The target is a putative bacterial acetyltransferase.

Target sequence: MAKLVQKVFFILISRYLYNFLSWFRKLWYHMQGMYVGHNTYLPSIKITWPHQVVIGDNCSLEQGIYFKFDGIWKQGPSIIIKNNVFIGAGCEFNIRKEIVIGDNSLIASGCKFIDHDHGTSLSSPMHKQQGPEKAILIGNDVWLGCNVVVLKGVEIADGVIVAAGAVVTKDIPPYEIWAGIPAKKISQRN

Starting minibinder: SMTRVERAQDILARLAAEMEPADIRELIALLQEVVDDPDATEEELQEIIHEIRRNHRTLDGAPPDDLGKVADLFTALNKAADAVRAAS

In silico complex, binder last:
């Protein structure tokens, strides 16, 4: 009896605590300008500028995601996650211009999105130079495998699959399957 | 007897241990069975969607054409769940 009561009590406390921490995080970041939609729980995250981030309804976020708007304050949003999106653990959104992720997309663990470069002039150190910024656009029903890197200006169309470990440097037409470094078409969805 | 959710969990556990062609085909067949069932509940649909999401690392190891079929069925599952939700 006592051990069963302890097990039920710990289960209830764990679920209640998770929901409370999510609610508290949503409240805290909402006061700083972040929007998180209905039925989206907010795990432990890293974030530089909350007002840059919009997350839609019914999203599933794993812990350790880094919403890294990599600039000084400016009007947002620049990191836009639509509805029914899954984002796996440790994904990094290193954004200076904009990223949009469309509905129903699955972004597996460890994906990185970088929409800018540093400059390469010899006149000053590279880390002090401003490089090109170009938005990243991820469509609906996209599946990015683990540890995919998406570079500046890439548009990944609806229904695309990118294999784990790929580096995407070019636009991908709808319903294609791409892999490799740099990513290239390897198949087509039906 | 096992529910379709429990069957999905079992197949995904086997795939995590070793990516066997017969096991990925079994998963595809199960997902198709759920998609084709007009009486599937939103709860069952969401539980299977959840299993696919949380096993993404395993599924990333599948052959590209098989992952494409899983992704097609995942899209269909999401659409089915939305349709059932809208009707309630």
């Amino acid at each position: 009896m006592a051990k069963l009561v302890q097990k039920v009590f710990f289960i209830l406390i764990s679920r209640y605590l998770y929901n409370f921490l999510s609610w508290f995080r949503k409240l805290w970041y909402h006061m700083q300008g972040m929007y998180v939609g209905h039925n989206t729980y907010l795990p432990s995250i890293k974030i530089t500028w909350p007002h840059q981030v919009v997350i839609g309804d019914n999203c599933s976020l794993e812990q350790g995601i880094y919403f890294k708007f990599d600039g000084i304050w400016k009007q947002g949003p620049s990191i836009i996650i639509k509805n029914n999106v899954f984002i796996g653990a440790g994904c990094e959104f290193n954004i200076r211009k904009e990223i949009v992720i469309g509905d129903n997309s699955l972004i597996a663990s460890g994906c990185k999105f970088i929409d800018h470069d540093h400059g390469t002039s010899l006149s000053s150190p590279m880390h002090k130079q401003q490089g090109p910024e170009k938005a990243i656009l991820i469509g609906n029903d996209v599946w990015l495998g683990c540890n995919v890197v998406v570079l500046k200006g890439v548009e990944i169309a609806d229904g695309v699959i990118v294999a784990a470990g790929a580096v995407v440097t070019k636009d991908i037409p709808p319903y294609e399957i791409w892999a490799g470094i740099p990513a290239k078409k390897i198949s087509q969805r039906n | 007897s096992m529910t379709r959710v429990e069957r999905a969990q079992d197949i995904l556990a086997r795939l995590a241990a070793e990516m066997e062609p017969a096991d990925i085909r079994e998963l595809i067949a199960l997902l198709q069975e759920v998609v084709d069932d007009p009486d599937a509940t939103e709860e069952e649909l969401q539980e299977i969607i959840h299993e696919i999401r949380r096993n993404h690392r395993t599924l990333d190891g599948a052959p590209p054409d098989d992952l494409g079929k899983v992704a097609d069925l995942f899209t269909a599952l999401n659409k089915a769940a939305d349709a059932v939700r809208a009707a309630s």

All structures and outcomes here are computed rather than measured, so real binding may differ.

What happens if D65K reverses a charge on helix 4 of the binder?

Prediction: Binding is expected to weaken greatly. Asp65 hydrogen bonds to the target's Ser187, whereas the lysine variant cannot be placed reliably on the target. A lysine side chain cannot accept a hydrogen bond, which may be the cause.

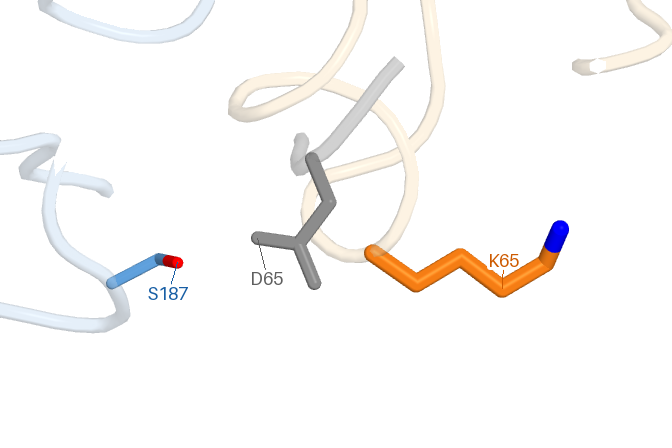
D65K near target Ser187, with the variant laid onto the earlier pose (old side chain gray, new one orange, target residues blue). Here and below, any dashes link polar atoms that lie close in one sampled model; the description keeps to bonds found in a majority of the models.

How does the starting design respond to A62L in a loop together with D72S on helix 4?

Prediction: The modelled interface improves, making this the best design so far. Ser72 replaces a salt bridge to the target's Arg189 with a hydrogen bond, while position 62 has no lasting target contact before or after. These contacts do not explain the gain, and neither swap can be credited alone.

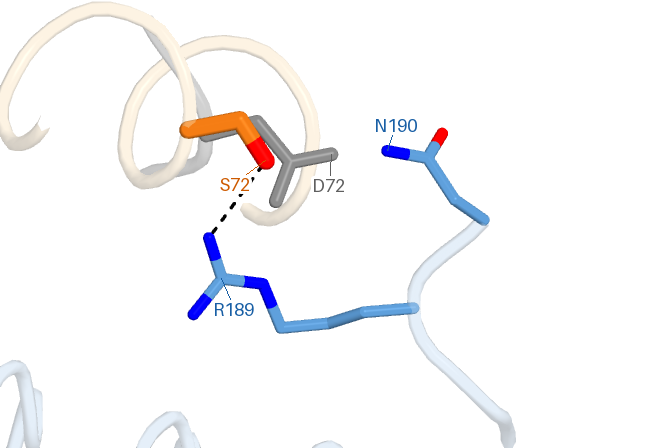
D72S beside target Arg189 and Asn190.

With both swaps kept, what if D60I and S72A make two polar side chains nonpolar?

Prediction: The pair is predicted to be very damaging, leaving no dependable pose. Asp60, on binder helix 3, hydrogen bonds to the target's Trp143 and Cys146 backbone, and binder Ser72 to target Arg189. Neither new side chain can form such bonds, so either swap could contribute.

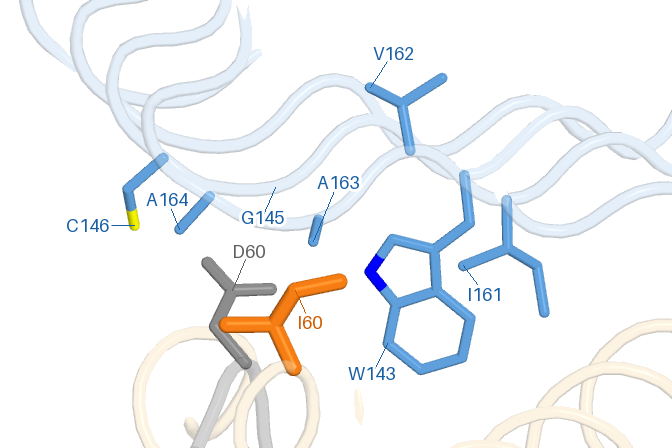
D60I among target Trp143, Gly145, Cys146 and Ala164.

What does R53V, shortening a side chain on helix 3, do?

Prediction: Predicted binding is weaker. Arg53 lies against the target's Ser60 and Phe86 and hydrogen bonds to its Asn84 backbone. Valine retains only the Phe86 contact, probably because it lacks arginine's reach and polar tip.

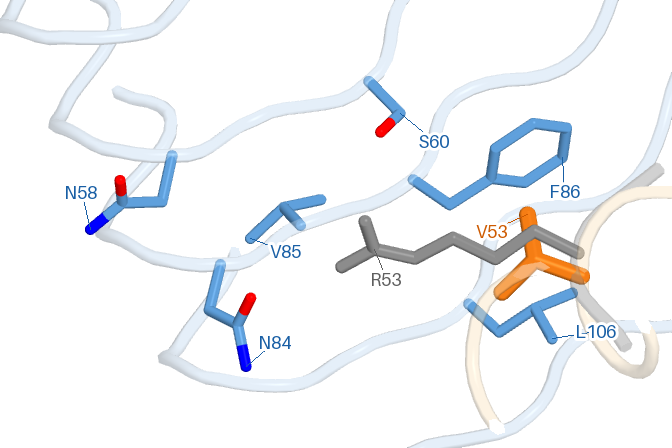
R53V with target Ser60, Asn84 and Phe86.

And what of L67V, which trades one hydrophobic residue for another on helix 4?

Prediction: The swap is predicted to weaken binding. Leu67 touches both Trp143 and Ile161 of the target, but valine meets only Ile161. Leucine's extra length seems necessary to reach the tryptophan ring.

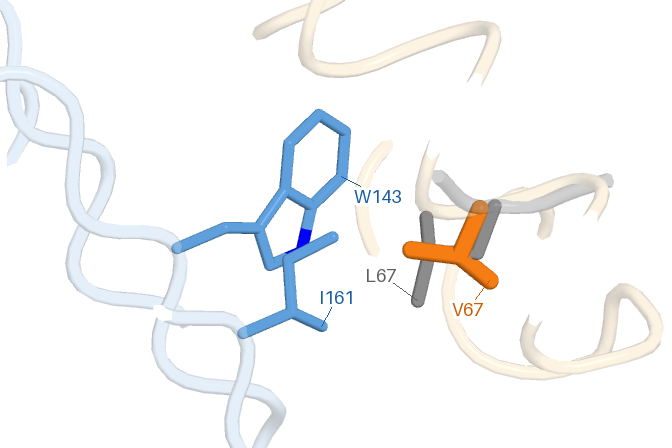
L67V next to target Trp143 and Ile161.

How do the neighbouring helix 3 swaps L59I and D60L fare together?

Prediction: The modelled interface deteriorates sharply. Ile59 rests on target Trp143, as leucine does. Leu60 touches the target's Trp143 and Gly145 but lacks aspartate's hydrogen bonds. Elsewhere, binder His56 gains contact with target Leu106 but loses its hydrogen bonds to target Ser109, and binder Pro64 leaves target Ile186. Disruption of this polar patch is a plausible cause, although the swaps cannot be separated.

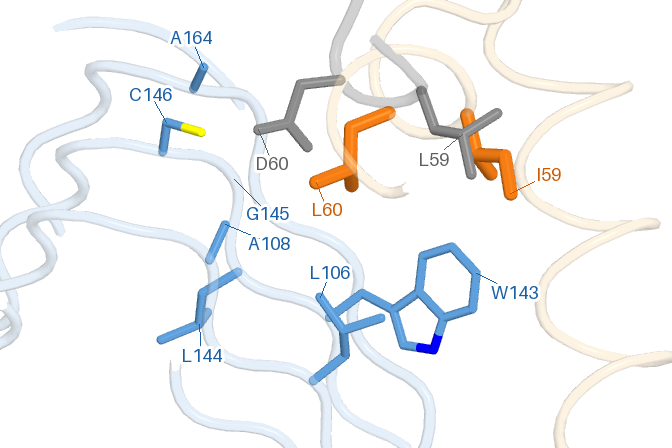
L59I and D60L with target Trp143, Gly145, Cys146 and Ala164.

What follows when A71E introduces an acid on helix 4?

Prediction: There is a large predicted loss. Ala71 sits against the target's Trp143 and Ile161, and with glutamate the binder has no convincing placement. A longer, charged side chain probably fits poorly where a methyl group meets a hydrophobic surface.

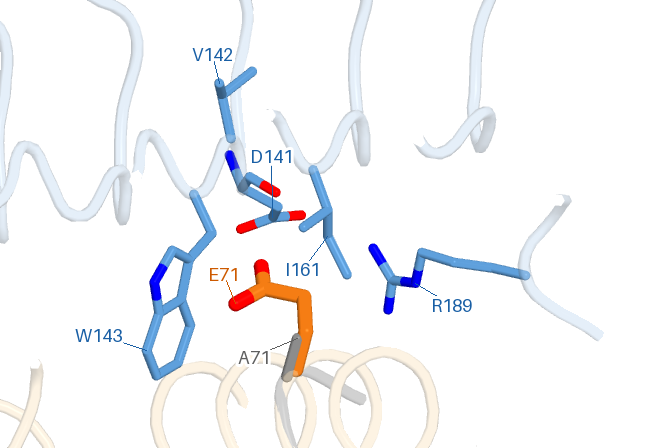
A71E among target Asp141, Trp143, Ile161 and Arg189.

What is the effect of F74Y, which adds a hydroxyl to a ring on helix 4?

Prediction: The swap is predicted to strengthen binding and joins the best design so far. Tyr74 keeps phenylalanine's contact with target Leu106 and also reaches target Trp143. This broader packing may outweigh the loss of the hydrogen bond from binder Arg53 to the target's Asn84 backbone.

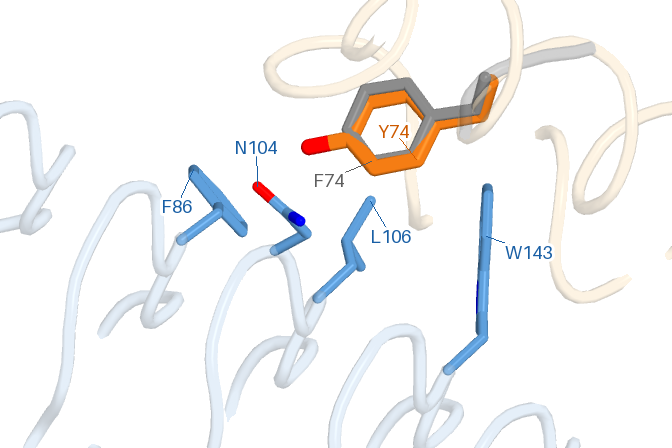
F74Y with target Phe86, Asn104, Leu106 and Trp143.

With Tyr74 in place, what comes of combining D60L and L67M?

Prediction: Predicted binding is far weaker, and no trustworthy pose emerges. Leucine cannot reproduce the hydrogen bonds of binder Asp60, while flexible methionine replaces a leucine seated on target Trp143 and Ile161. The earlier variants cast suspicion on position 60, but methionine's own effect is unknown.

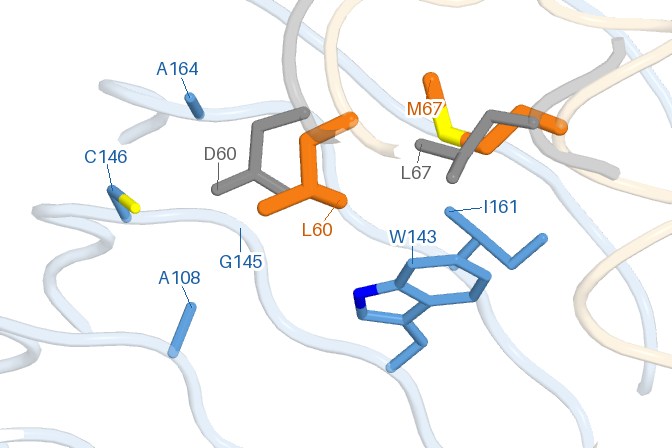
D60L and L67M near target Trp143, Cys146, Ile161 and Ala164.

Suppose L59D places a carboxylate on helix 3: what then?

Prediction: This swap is predicted to be highly damaging. Leu59 leans on the target's Trp143, whereas the aspartate variant's position on the target is uncertain. Aspartate offers the ring little nonpolar surface and is costly to remove from water, which likely accounts for the loss.

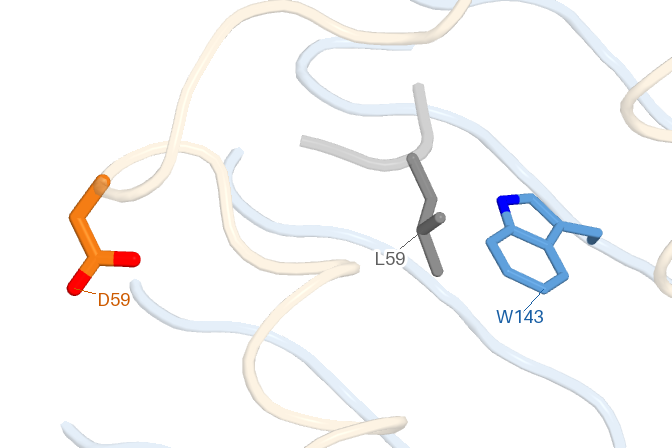
L59D beside target Trp143, with the variant laid onto the earlier pose.

How does the interface change when A71W replaces a methyl group with a large aromatic side chain?

Prediction: The modelled interface deteriorates greatly. Trp71 keeps alanine's partners, adds the target's Leu106, Asp141, Val142 and Arg189, and hydrogen bonds to the Asp141 backbone. New hydrogen bonds also form to target Asn84. However, binder Ile52 and Val70 come off target Trp143, and binder Tyr74 off target Leu106. The bulky ring appears to gain its contacts by displacing its neighbours.

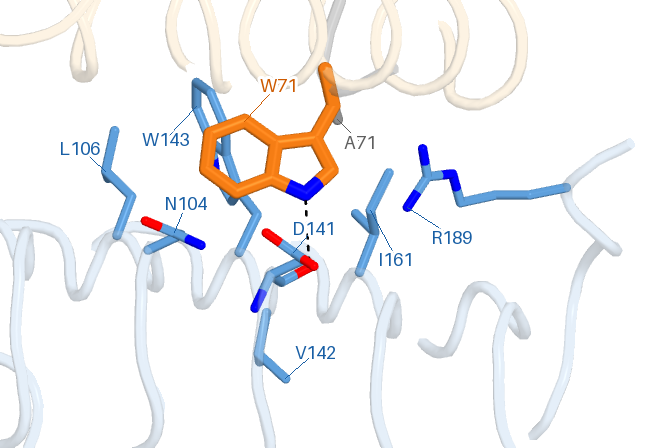
A71W among target Leu106, Asp141, Val142, Trp143, Ile161 and Arg189.

What if D65V makes binder position 65 uncharged?

Prediction: The result is a large predicted loss. The hydrogen bond to target Ser187 disappears, and valine finds no consistent contact in its place. Since lysine also fares poorly here, the common cause is probably the missing aspartate.

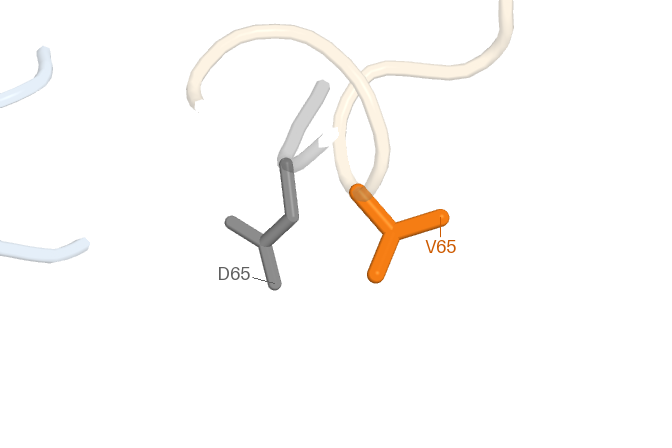
D65V, with the old binder laid onto the new pose and no target residue close enough to draw.

Where do R53K and A71I, made together, take the design?

Prediction: They are predicted to weaken binding substantially. Lys53 stays on target Phe86 and hydrogen bonds to target Ser60, while Ile71 adds target Arg189 to alanine's contacts. Meanwhile, the binder's Val70 and Tyr74 both lose touch with target Trp143. This resembles the apparent crowding by Trp71, though a contribution from lysine cannot be excluded.

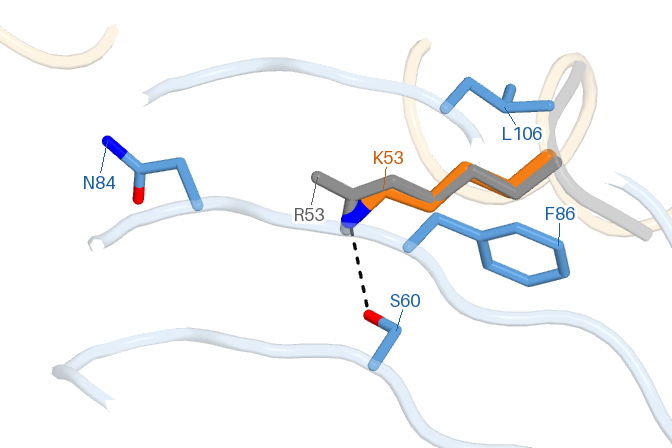
R53K with target Ser60, Asn84, Phe86 and Leu106.

What does an aromatic ring do on helix 3, introduced by L59F?

Prediction: The swap is predicted to be advantageous, and this variant becomes the best design so far. Like leucine, Phe59 contacts target Trp143, and its flat ring may suit the tryptophan better. Binder Asp60 gives up its hydrogen bond to Trp143 and its contact with target Gly145, but now nestles against target Cys146, still bonded to that backbone.

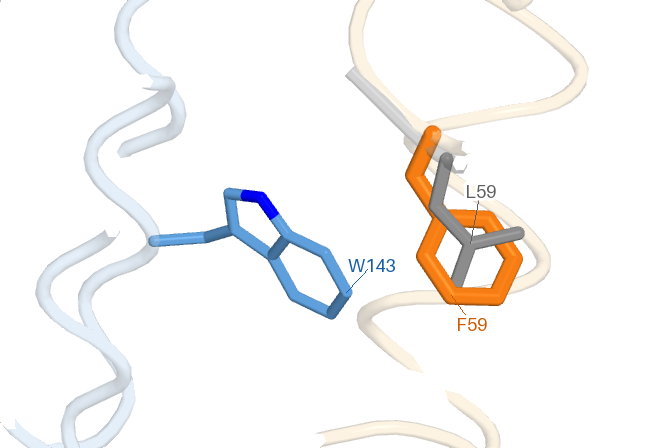
L59F next to target Trp143.

With Phe59 carried forward, what does D60V do on its own?

Prediction: Predicted binding is weaker. Valine preserves the contacts with target Cys146 and Ala164 but cannot hydrogen bond to the Cys146 backbone. A new salt bridge from binder Arg57 to target Glu62 does not make up the difference, suggesting that the backbone bond matters.

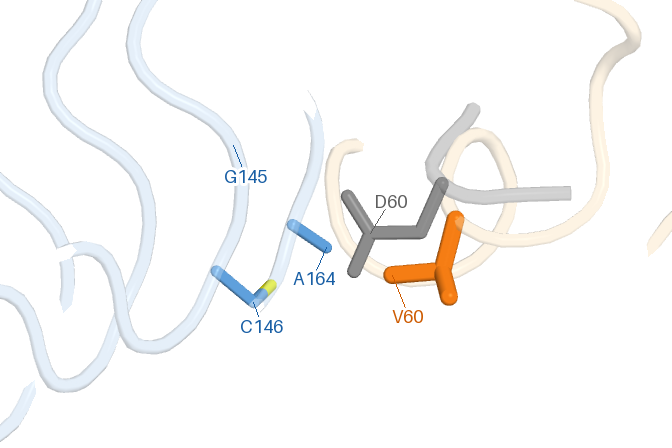
D60V beside target Gly145, Cys146 and Ala164.

How does A71Y, which offers both a ring and a hydroxyl, compare with the best design so far?

Prediction: Binding is expected to be much weaker. Tyr71 hydrogen bonds to the backbone of target Asp141 and Val142 and extends alanine's packing to target Asp141 and Arg189. Binder Arg53 and Asn78 gain hydrogen bonds to target Asn84 as binder Asp82 loses one. Binder Val70 again leaves target Trp143, and the bond from binder Asp65 to target Ser187 breaks. Bulk at position 71 seems once more to unseat the surrounding contacts.

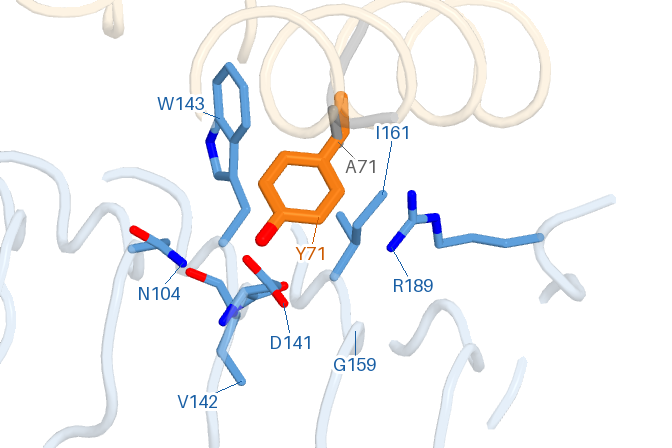
A71Y among target Asp141, Val142, Trp143, Ile161 and Arg189.

The best design overall carries L59F, A62L, D72S and F74Y. Its predicted binding is far stronger than that of the starting design, and its interface is modelled with confidence.

Final sequence: SMTRVERAQDILARLAAEMEPADIRELIALLQEVVDDPDATEEELQEIIHEIRRNHRTFDGLPPDDLGKVASLYTALNKAADAVRAAS

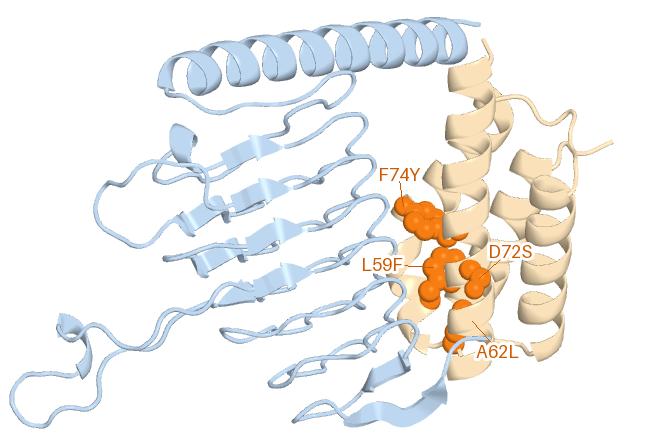
The whole final complex, with the target pale blue, the binder pale orange and the side chains changed from the start as orange spheres.

What, then, does this target want from a binder? The predictions favor close packing around its Trp143 and the nearby Leu106 and Ile161, supplied by binder Ile52, Phe59, Leu67, Val70, Ala71 and Tyr74. They prefer phenylalanine at 59, tyrosine at 74, leucine's reach at 67 and a small alanine at 71.

Around that patch, they favor binder Asp60 bonding to the target's Cys146 backbone, binder Asp65 bonding to target Ser187, and a long arginine at 53 lying across target Ser60 and Phe86. Binder His56 and Arg57 hydrogen bond to target Ser109, though no variant tests them.

The changes to avoid, on these predictions, are acids at binder positions 59 and 71, shortening 53 or 67 to valine, replacing the aspartates at 60 and 65, and adding bulk at 71, where new contacts come at the expense of the neighbours' packing against target Trp143.